# Substitutions in a minibinder against a phosphodiester glycosidase domain

A phenylalanine on a target strand sits at the heart of this site, met by both a strand and a helix of the 94-residue minibinder. The target is a phosphodiester glycosidase domain-containing protein from Alphaproteobacteria. All structures and binding changes here are computed, not measured in the lab.

Target: MKIYILILALWFTPVWSAECKDFRFRETSFTACTAKLPKDDIRLFLHDKTGKNFGQFQKLGNFLNQQGLDIVFATNGGMYHADRSPVGMYVENFSEFSPLITIEGPGNFGLLPNGVFCFNKREFVILETRKFAQAGVHCQYATQSGPLLVINGKIHPKFIKGGPSKFIRSGVGVSTDGLETVFLISNEPVNFHHFASVFLDHLAINNALYLDGNISRLYSPKLNRLDFGFDIGPIVAVVAPAE

Starting binder: MRLTVPYKDAEGNHINKQIRMKKQKPLSPETEKKIMKLVDKIEDLLNLMEKAPPEEQKIIEKQILDLIKEIEDILDEVGGIEVVIYIDDDDDRR

Backbone model:
Amino acid sequence: MKIYILILALWFTPVWSAECKDFRFRETSFTACTAKLPKDDIRLFLHDKTGKNFGQFQKLGNFLNQQGLDIVFATNGGMYHADRSPVGMYVENFSEFSPLITIEGPGNFGLLPNGVFCFNKREFVILETRKFAQAGVHCQYATQSGPLLVINGKIHPKFIKGGPSKFIRSGVGVSTDGLETVFLISNEPVNFHHFASVFLDHLAINNALYLDGNISRLYSPKLNRLDFGFDIGPIVAVVAPAE
Amino acid sequence: MRLTVPYKDAEGNHINKQIRMKKQKPLSPETEKKIMKLVDKIEDLLNLMEKAPPEEQKIIEKQILDLIKEIEDILDEVGGIEVVIYIDDDDDRR
Repeated sequence: MKIYILILALWFTPVWSAECKDFRFRETSFTACTAKLPKDDIRLFLHDKTGKNFGQFQKLGNFLNQQGLDIVFATNGGMYHADRSPVGMYVENFSEFSPLITIEGPGNFGLLPNGVFCFNKREFVILETRKFAQAGVHCQYATQSGPLLVINGKIHPKFIKGGPSKFIRSGVGVSTDGLETVFLISNEPVNFHHFASVFLDHLAINNALYLDGNISRLYSPKLNRLDFGFDIGPIVAVVAPAE
Repeated sequence: MRLTVPYKDAEGNHINKQIRMKKQKPLSPETEKKIMKLVDKIEDLLNLMEKAPPEEQKIIEKQILDLIKEIEDILDEVGGIEVVIYIDDDDDRR
């Protein structure tokens, strides 16, 4: 009997730690997906080998399956134009495909301050755009997006508590030590202040960035969840060897 | 199974349709394959509708809604479903 218990415990040790959870905050439903360094393999994806946008989680999943990989979870990886090209800076495996945008502009992307989500095998970083431009951070992957949601423990100064504009929203946060990232999607329409408050007050995240460019979507096989619709642009995904 | 269909309808409304099975059971491989084929068709039609002239968008939307209904019927027969629809006609995403 004691030997059987030990054997069963060894069979439940995962190769990766990424996890998605449903929860409620202020009577509203959310889903958060966490990835941790160094255990989790997280990447940005935009184009297949022919230069065509993936656009859909299932197309990315098929591409990865041909390489012996499965998606642990996937979500929006940044904002995009009508042709699904990145609006701001986009770096994939150290190659810059779109440059940093430092000027104010229309829409959510241009609602300053905005920022960059930058990561490599050692850390996750979210920096305000002008600070990013000066910092010299080495990004294996980067996506510029906006607005920032939480800035060094403070909600974005332009967000209105009780603001009337409510949408299904998605964003990303980073832990203070830079070893964890959390992706958040709302399951009900919320305003920016409410959405940012989940990162700050529920997830204890002091730096977070808005990712929704048009349509917020999540794929989580573990939650048996597949969001699908119009093509999106950049996709962020945690991947693992296929079983 | 839990499916979310975020899209923009022919009238410009932002739709988020959430379909959730009441019982969290694995689908048979044959049922899952059938669902994923329907998902692929809907994705293609959504992209077609986005590029289509306004007079064609309603026809394409009807085809999309019929395929979504087919998914709902399959899942409902397996274990029952709950459906929630959020509609937003504001294009300002702030």

That phenylalanine is Phe228. The binder's first strand pairs with the target backbone around it, while the second and third strands reach target Phe167, Ile168 and Pro189. Every substitution is in the binder, and each mutant is compared with its parent, the best design so far.

## p.Arg2Asn

Arg2, in the first strand, forms a salt bridge with target Asp22 and a hydrogen bond with Asn187, but lies against the like-charged Arg225. The predicted binding outcome is a wash, and the parent stays. Asn2 keeps only the backbone bonds to target Asn224 and Leu226. Lost attraction and relieved repulsion may cancel.

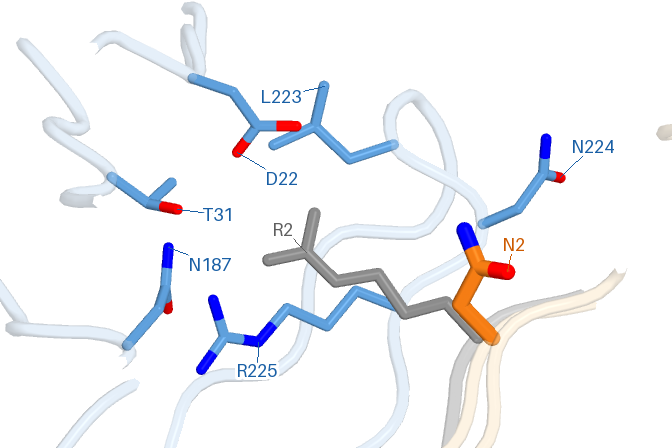
p.Arg2Asn near target Asp22, Asn187 and Arg225, with the old side chain gray, the new one orange and target residues blue. Dashes in these pictures mark polar contacts in a single prediction; the text goes by what most predictions agree on, which may be fewer bonds.

## p.Tyr7Ala + p.Tyr86Met

First-strand Tyr7 grazes target Ile215 and Phe230, while third-strand Tyr86 rests on Glu188 and Pro189. With this pair, predicted binding weakens sharply, and both are dropped. The mutant cannot be placed reliably on the target. Either ring might support the binder's sheet or its docking, but their effects cannot be separated.

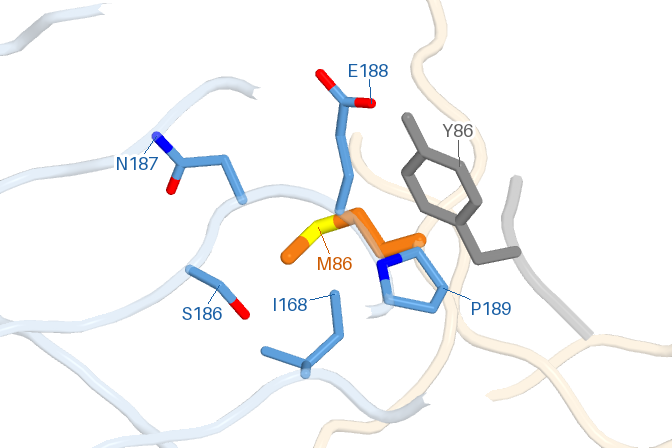
p.Tyr86Met, laid onto the parent's pose, near target Glu188 and Pro189.

## p.Asp88Tyr

Asp88, in the third strand, lies against target Phe167. The variant is predicted to bind better and becomes the parent. Tyr88 extends the contact to target Ile168 and Pro189, and binder Tyr7 settles against Phe230. A ring probably covers this nonpolar patch better than a short carboxylate.

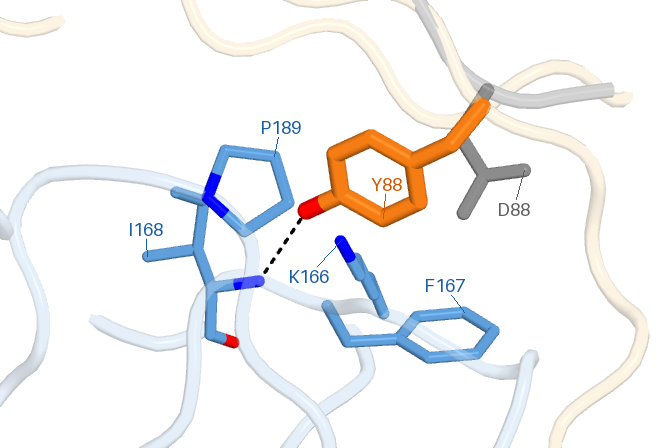
p.Asp88Tyr beside target Phe167, Ile168 and Pro189.

## p.Asp89Phe

Asp89, in the binder's tail loop, only brushes target Phe167. Relative to the parent, phenylalanine greatly weakens the modelled association and is discarded. The ring finds no lasting partner, and binder Asp92 loses target Phe167 and its salt bridge to Arg169. The tail may be disturbed, though the contacts hardly explain so large a loss.

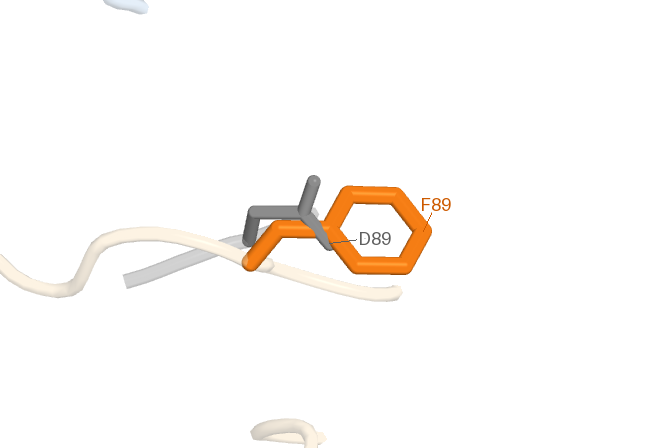
p.Asp89Phe, with no target residue close enough to be drawn.

## p.His14Asn

His14, in the second strand, touches target Phe167 and Asn214 and hydrogen-bonds to the latter. The predicted outcome is a heavy loss, so histidine stays. Asn14 makes no consistent contact, and binder Lys8, Gln18 and Asn47 lose interactions too. The imidazole's reach seems to help seat the binder as a whole.

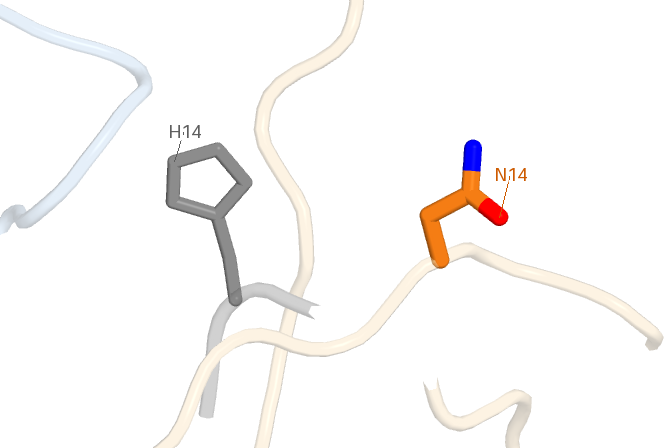
p.His14Asn, with the old binder laid onto the new pose and no target residue near enough to show.

## p.Asn16His + p.Tyr88Glu

Second-strand Asn16 touches target Ile168, and Tyr88 covers Phe167, Ile168 and Pro189. With these substitutions, computed binding weakens, and the parent stands. His16 still meets Ile168. Glu88 keeps Phe167 and hydrogen-bonds to the Ile168 backbone, but gives up Pro189. Reduced nonpolar coverage or a poorly fitting histidine could be responsible.

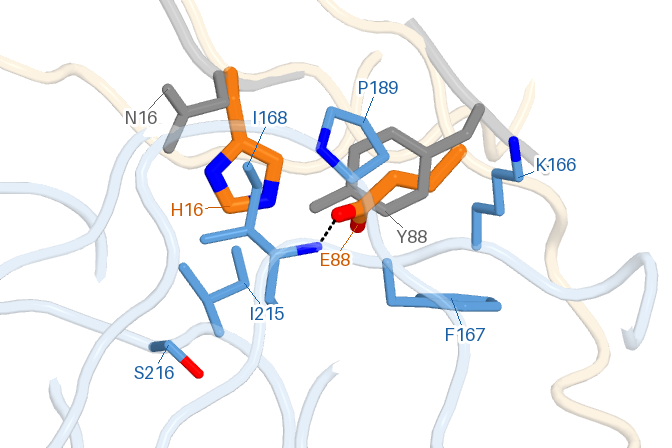
p.Asn16His + p.Tyr88Glu near target Phe167, Ile168 and Pro189.

## p.His14Ser + p.Arg93Lys

His14 engages target Phe167 and Asn214, whereas Arg93 in the tail has no regular partner. This variant is expected to bind far worse and is set aside. Ser14 falls out of contact, Lys93 makes a backbone hydrogen bond to target Ser165, and binder Arg2 loses its pairing with Leu226. The earlier asparagine mutant makes histidine's removal the likelier cause.

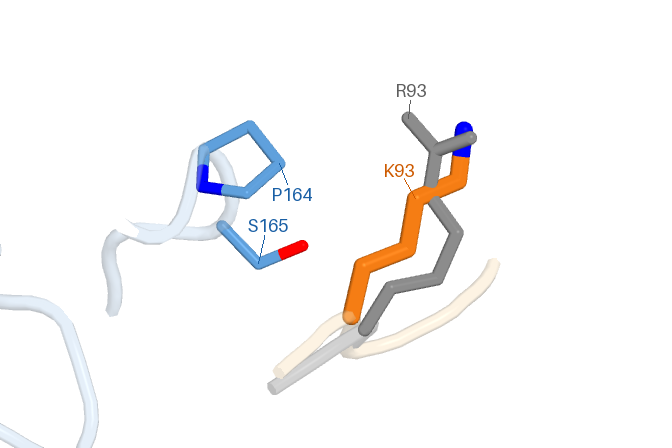
p.Arg93Lys near target Pro164 and Ser165.

## p.Pro6Leu

Pro6, in the first strand, skims target Ile215 to Arg217 and Phe228 to Phe230. Relative to the parent, leucine greatly strengthens the predicted association and is carried forward. Leu6 nestles against target Ile215 and Asp227 and forms backbone hydrogen bonds with Phe228 and Phe230. Proline has no amide hydrogen to donate, so replacing it plausibly improves strand pairing while adding nonpolar contact. In the tail, Asp91 takes over target Phe167 and Arg169 from Asp92.

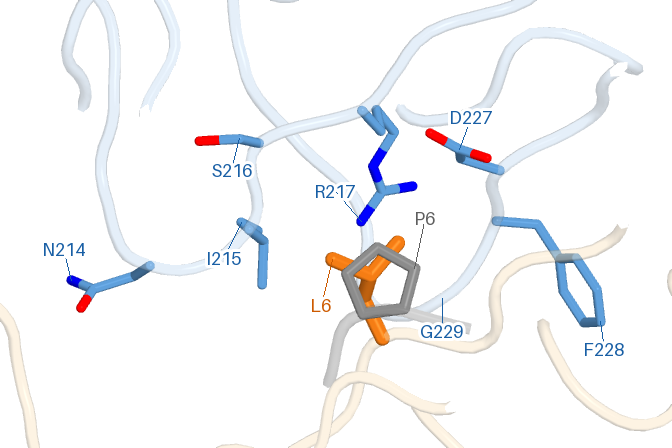
p.Pro6Leu among target Ile215, Asp227 and Phe228.

## p.Glu50Met

Glu50, in the first helix, forms a salt bridge with target Arg84 and touches Phe230. The computed outcome is a loss, and glutamate is retained. Met50 reaches both residues but cannot pair with the arginine's charge, which probably accounts for the difference.

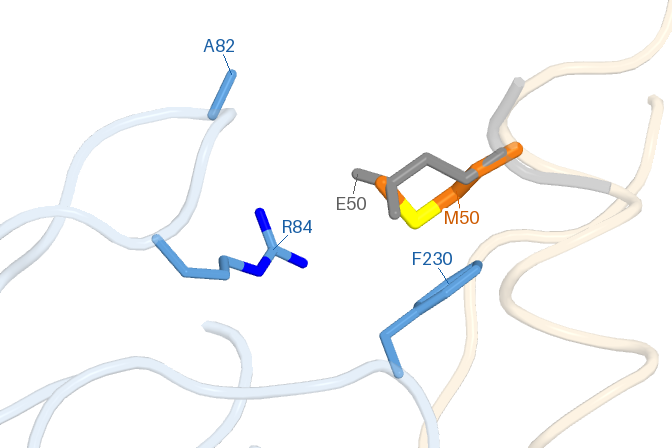
p.Glu50Met beside target Arg84 and Phe230.

## p.Asp92Ser + p.Arg93Lys

In the tail, Asp92 brushes target Asn108 and Arg93 lies against Gly107. With this pair, predicted binding holds steady, leaving the parent in place. Both new residues merely graze Asn108, suggesting that neither original side chain contributes much here.

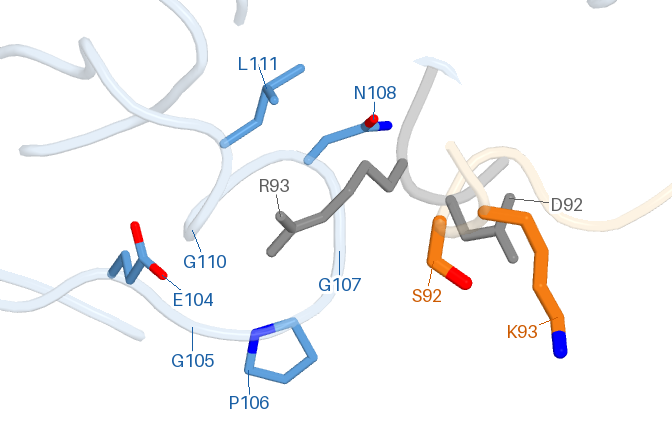
p.Asp92Ser + p.Arg93Lys near target Gly107 and Asn108.

## p.Leu6Phe + p.Arg94Gly

Leu6 contacts target Ile215 and Asp227 and pairs with the target strand, while terminal Arg94 skims Asn108 and Phe167. The variant is predicted to bind about equally and is not adopted. Phe6 meets target Asn214 and Ile215, keeping the backbone bond to Phe228 but not to Phe230. Gly94 stays marginal. Position 6 apparently tolerates another large hydrophobe with an amide hydrogen.

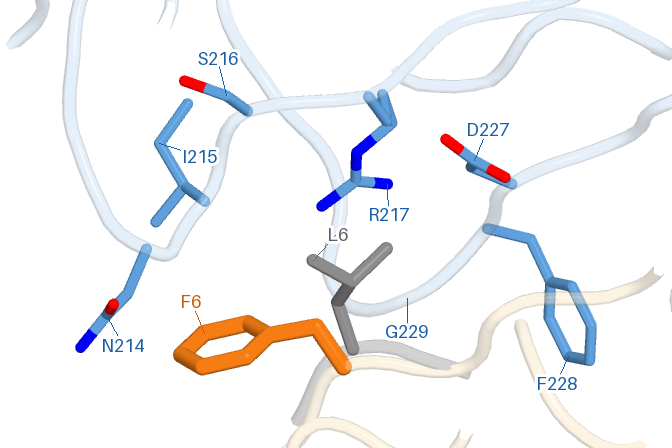
p.Leu6Phe among target Asn214, Ile215 and Phe228.

## p.Arg94Tyr

Arg94 again starts with only glancing contact to target Asn108 and Phe167. Tyrosine leaves the modelled association essentially unaltered, so the parent remains. Tyr94 reaches target Phe192 and binder Asp92 gains contacts, but Asn16, Tyr88 and Asp91 lose some. The tail seems to trade one arrangement for another.

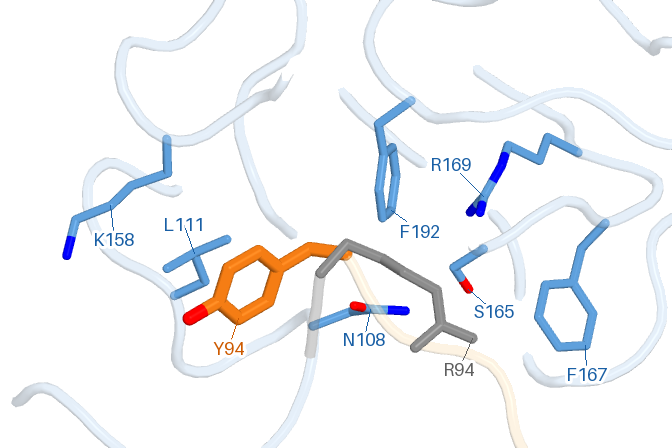
p.Arg94Tyr near target Asn108, Phe167 and Phe192.

## p.Thr4Asp

Thr4, in the first strand, pairs with the backbone of target Leu226 and Phe228 and hydrogen-bonds to Asp227. The predicted outcome is a loss, and threonine stays. Asp4 gains a salt bridge with target Arg217, but the pose shifts, and binder Arg2 leaves Asn224 to pair with Phe228. Repulsion from Asp227 and aspartate's poor strand propensity may push the pairing out of register.

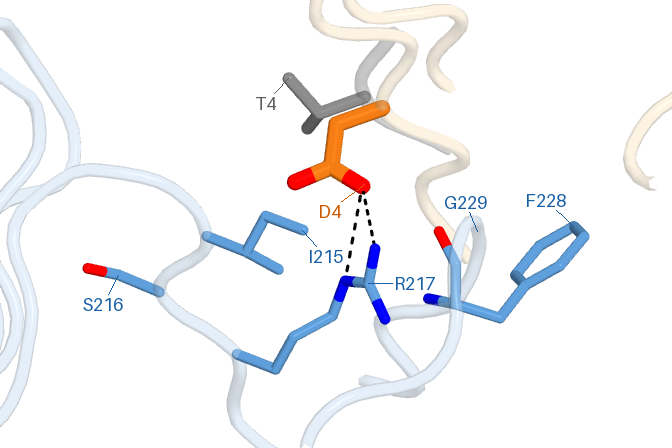
p.Thr4Asp near target Arg217 and Phe228, with the old binder laid onto the new pose.

## p.Met36Glu

Met36, in the first helix, leans on target Leu226. With glutamate, computed binding holds steady, and the parent is kept. Glu36 only grazes target Gln58, which binder Val39 now touches, and Arg2 trades its Asp22 salt bridge for a bond to Asn187. The methionine contact appears peripheral.

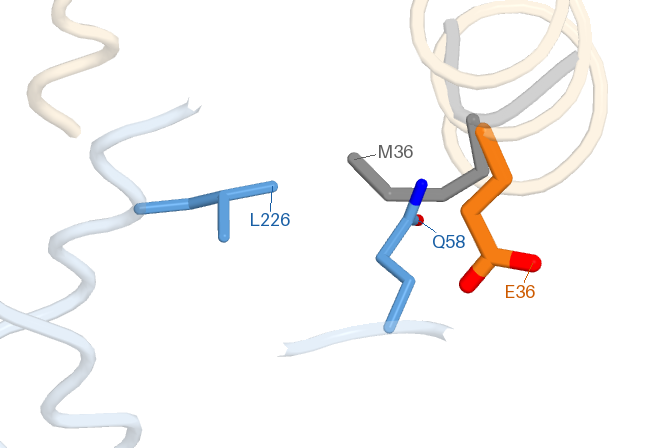
p.Met36Glu near target Gln58 and Leu226.

## p.Glu43Ile + p.Tyr88Glu

Glu43, in the first helix, lies against target Gln56 and Phe228. Tyr88 now touches target Phe167 and hydrogen-bonds to the Asn214 backbone. The variant is predicted to bind better, and both substitutions are carried forward. Ile43 keeps the same neighbors, plausibly offering Phe228 a better nonpolar partner. Glu88 retains Phe167 and hydrogen-bonds to Asn214 and the Ile168 backbone. Neither can take the credit alone, particularly as Glu88 also appears in a losing pair on an earlier parent.

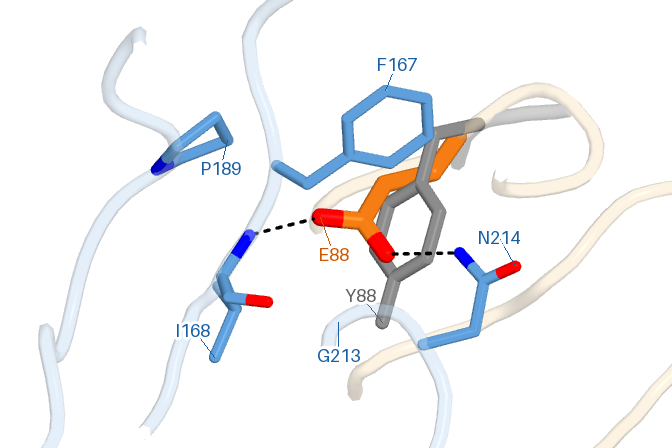
p.Tyr88Glu among target Phe167, Ile168 and Asn214.

## The resulting design

The best design overall is p.Pro6Leu + p.Glu43Ile + p.Asp88Glu relative to the start. It is predicted to bind far better, with a confidently modelled interface.

Final binder: MRLTVLYKDAEGNHINKQIRMKKQKPLSPETEKKIMKLVDKIIDLLNLMEKAPPEEQKIIEKQILDLIKEIEDILDEVGGIEVVIYIEDDDDRR

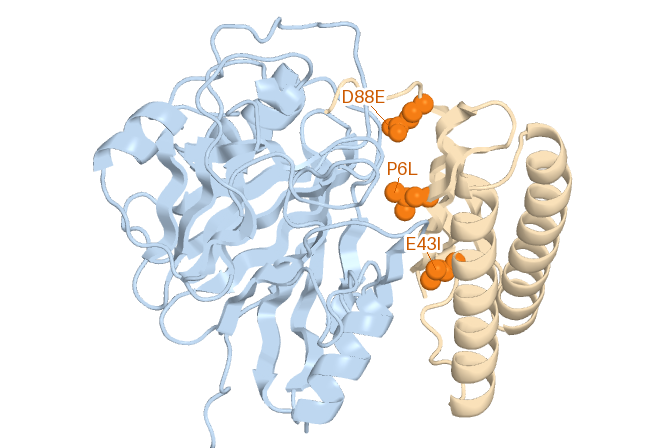
The final complex, with the target pale blue, the binder pale orange and side chains that differ from the start as orange spheres.

## What this target wants

The predictions favor a binder strand paired in register with target Asn224, Leu226 and Phe228. This means threonine at binder position 4, facing target Asp227, and a large hydrophobe with an amide hydrogen at position 6, against Ile215. In the final model, binder Val5, Val39, Ile42 and Ile43 surround target Phe228 with nonpolar side chains, although none is tested alone.

On the flanks, the predictions favor binder His14 beside target Asn214 and an acid at position 50 opposite Arg84. Position 88 seems to need more reach than aspartate offers toward target Phe167 and Ile168: tyrosine helps alone, and glutamate serves alongside Leu6 and Ile43. Binder positions 2, 36 and 92 to 94 tolerate the replacements tried, Lys93 judged with His14 intact.

The models argue against proline at 6, aspartate at 4, smaller residues at 14, phenylalanine at 89, and removing Tyr7 and Tyr86 together. A new salt bridge is unlikely to pay if it displaces the strand pairing.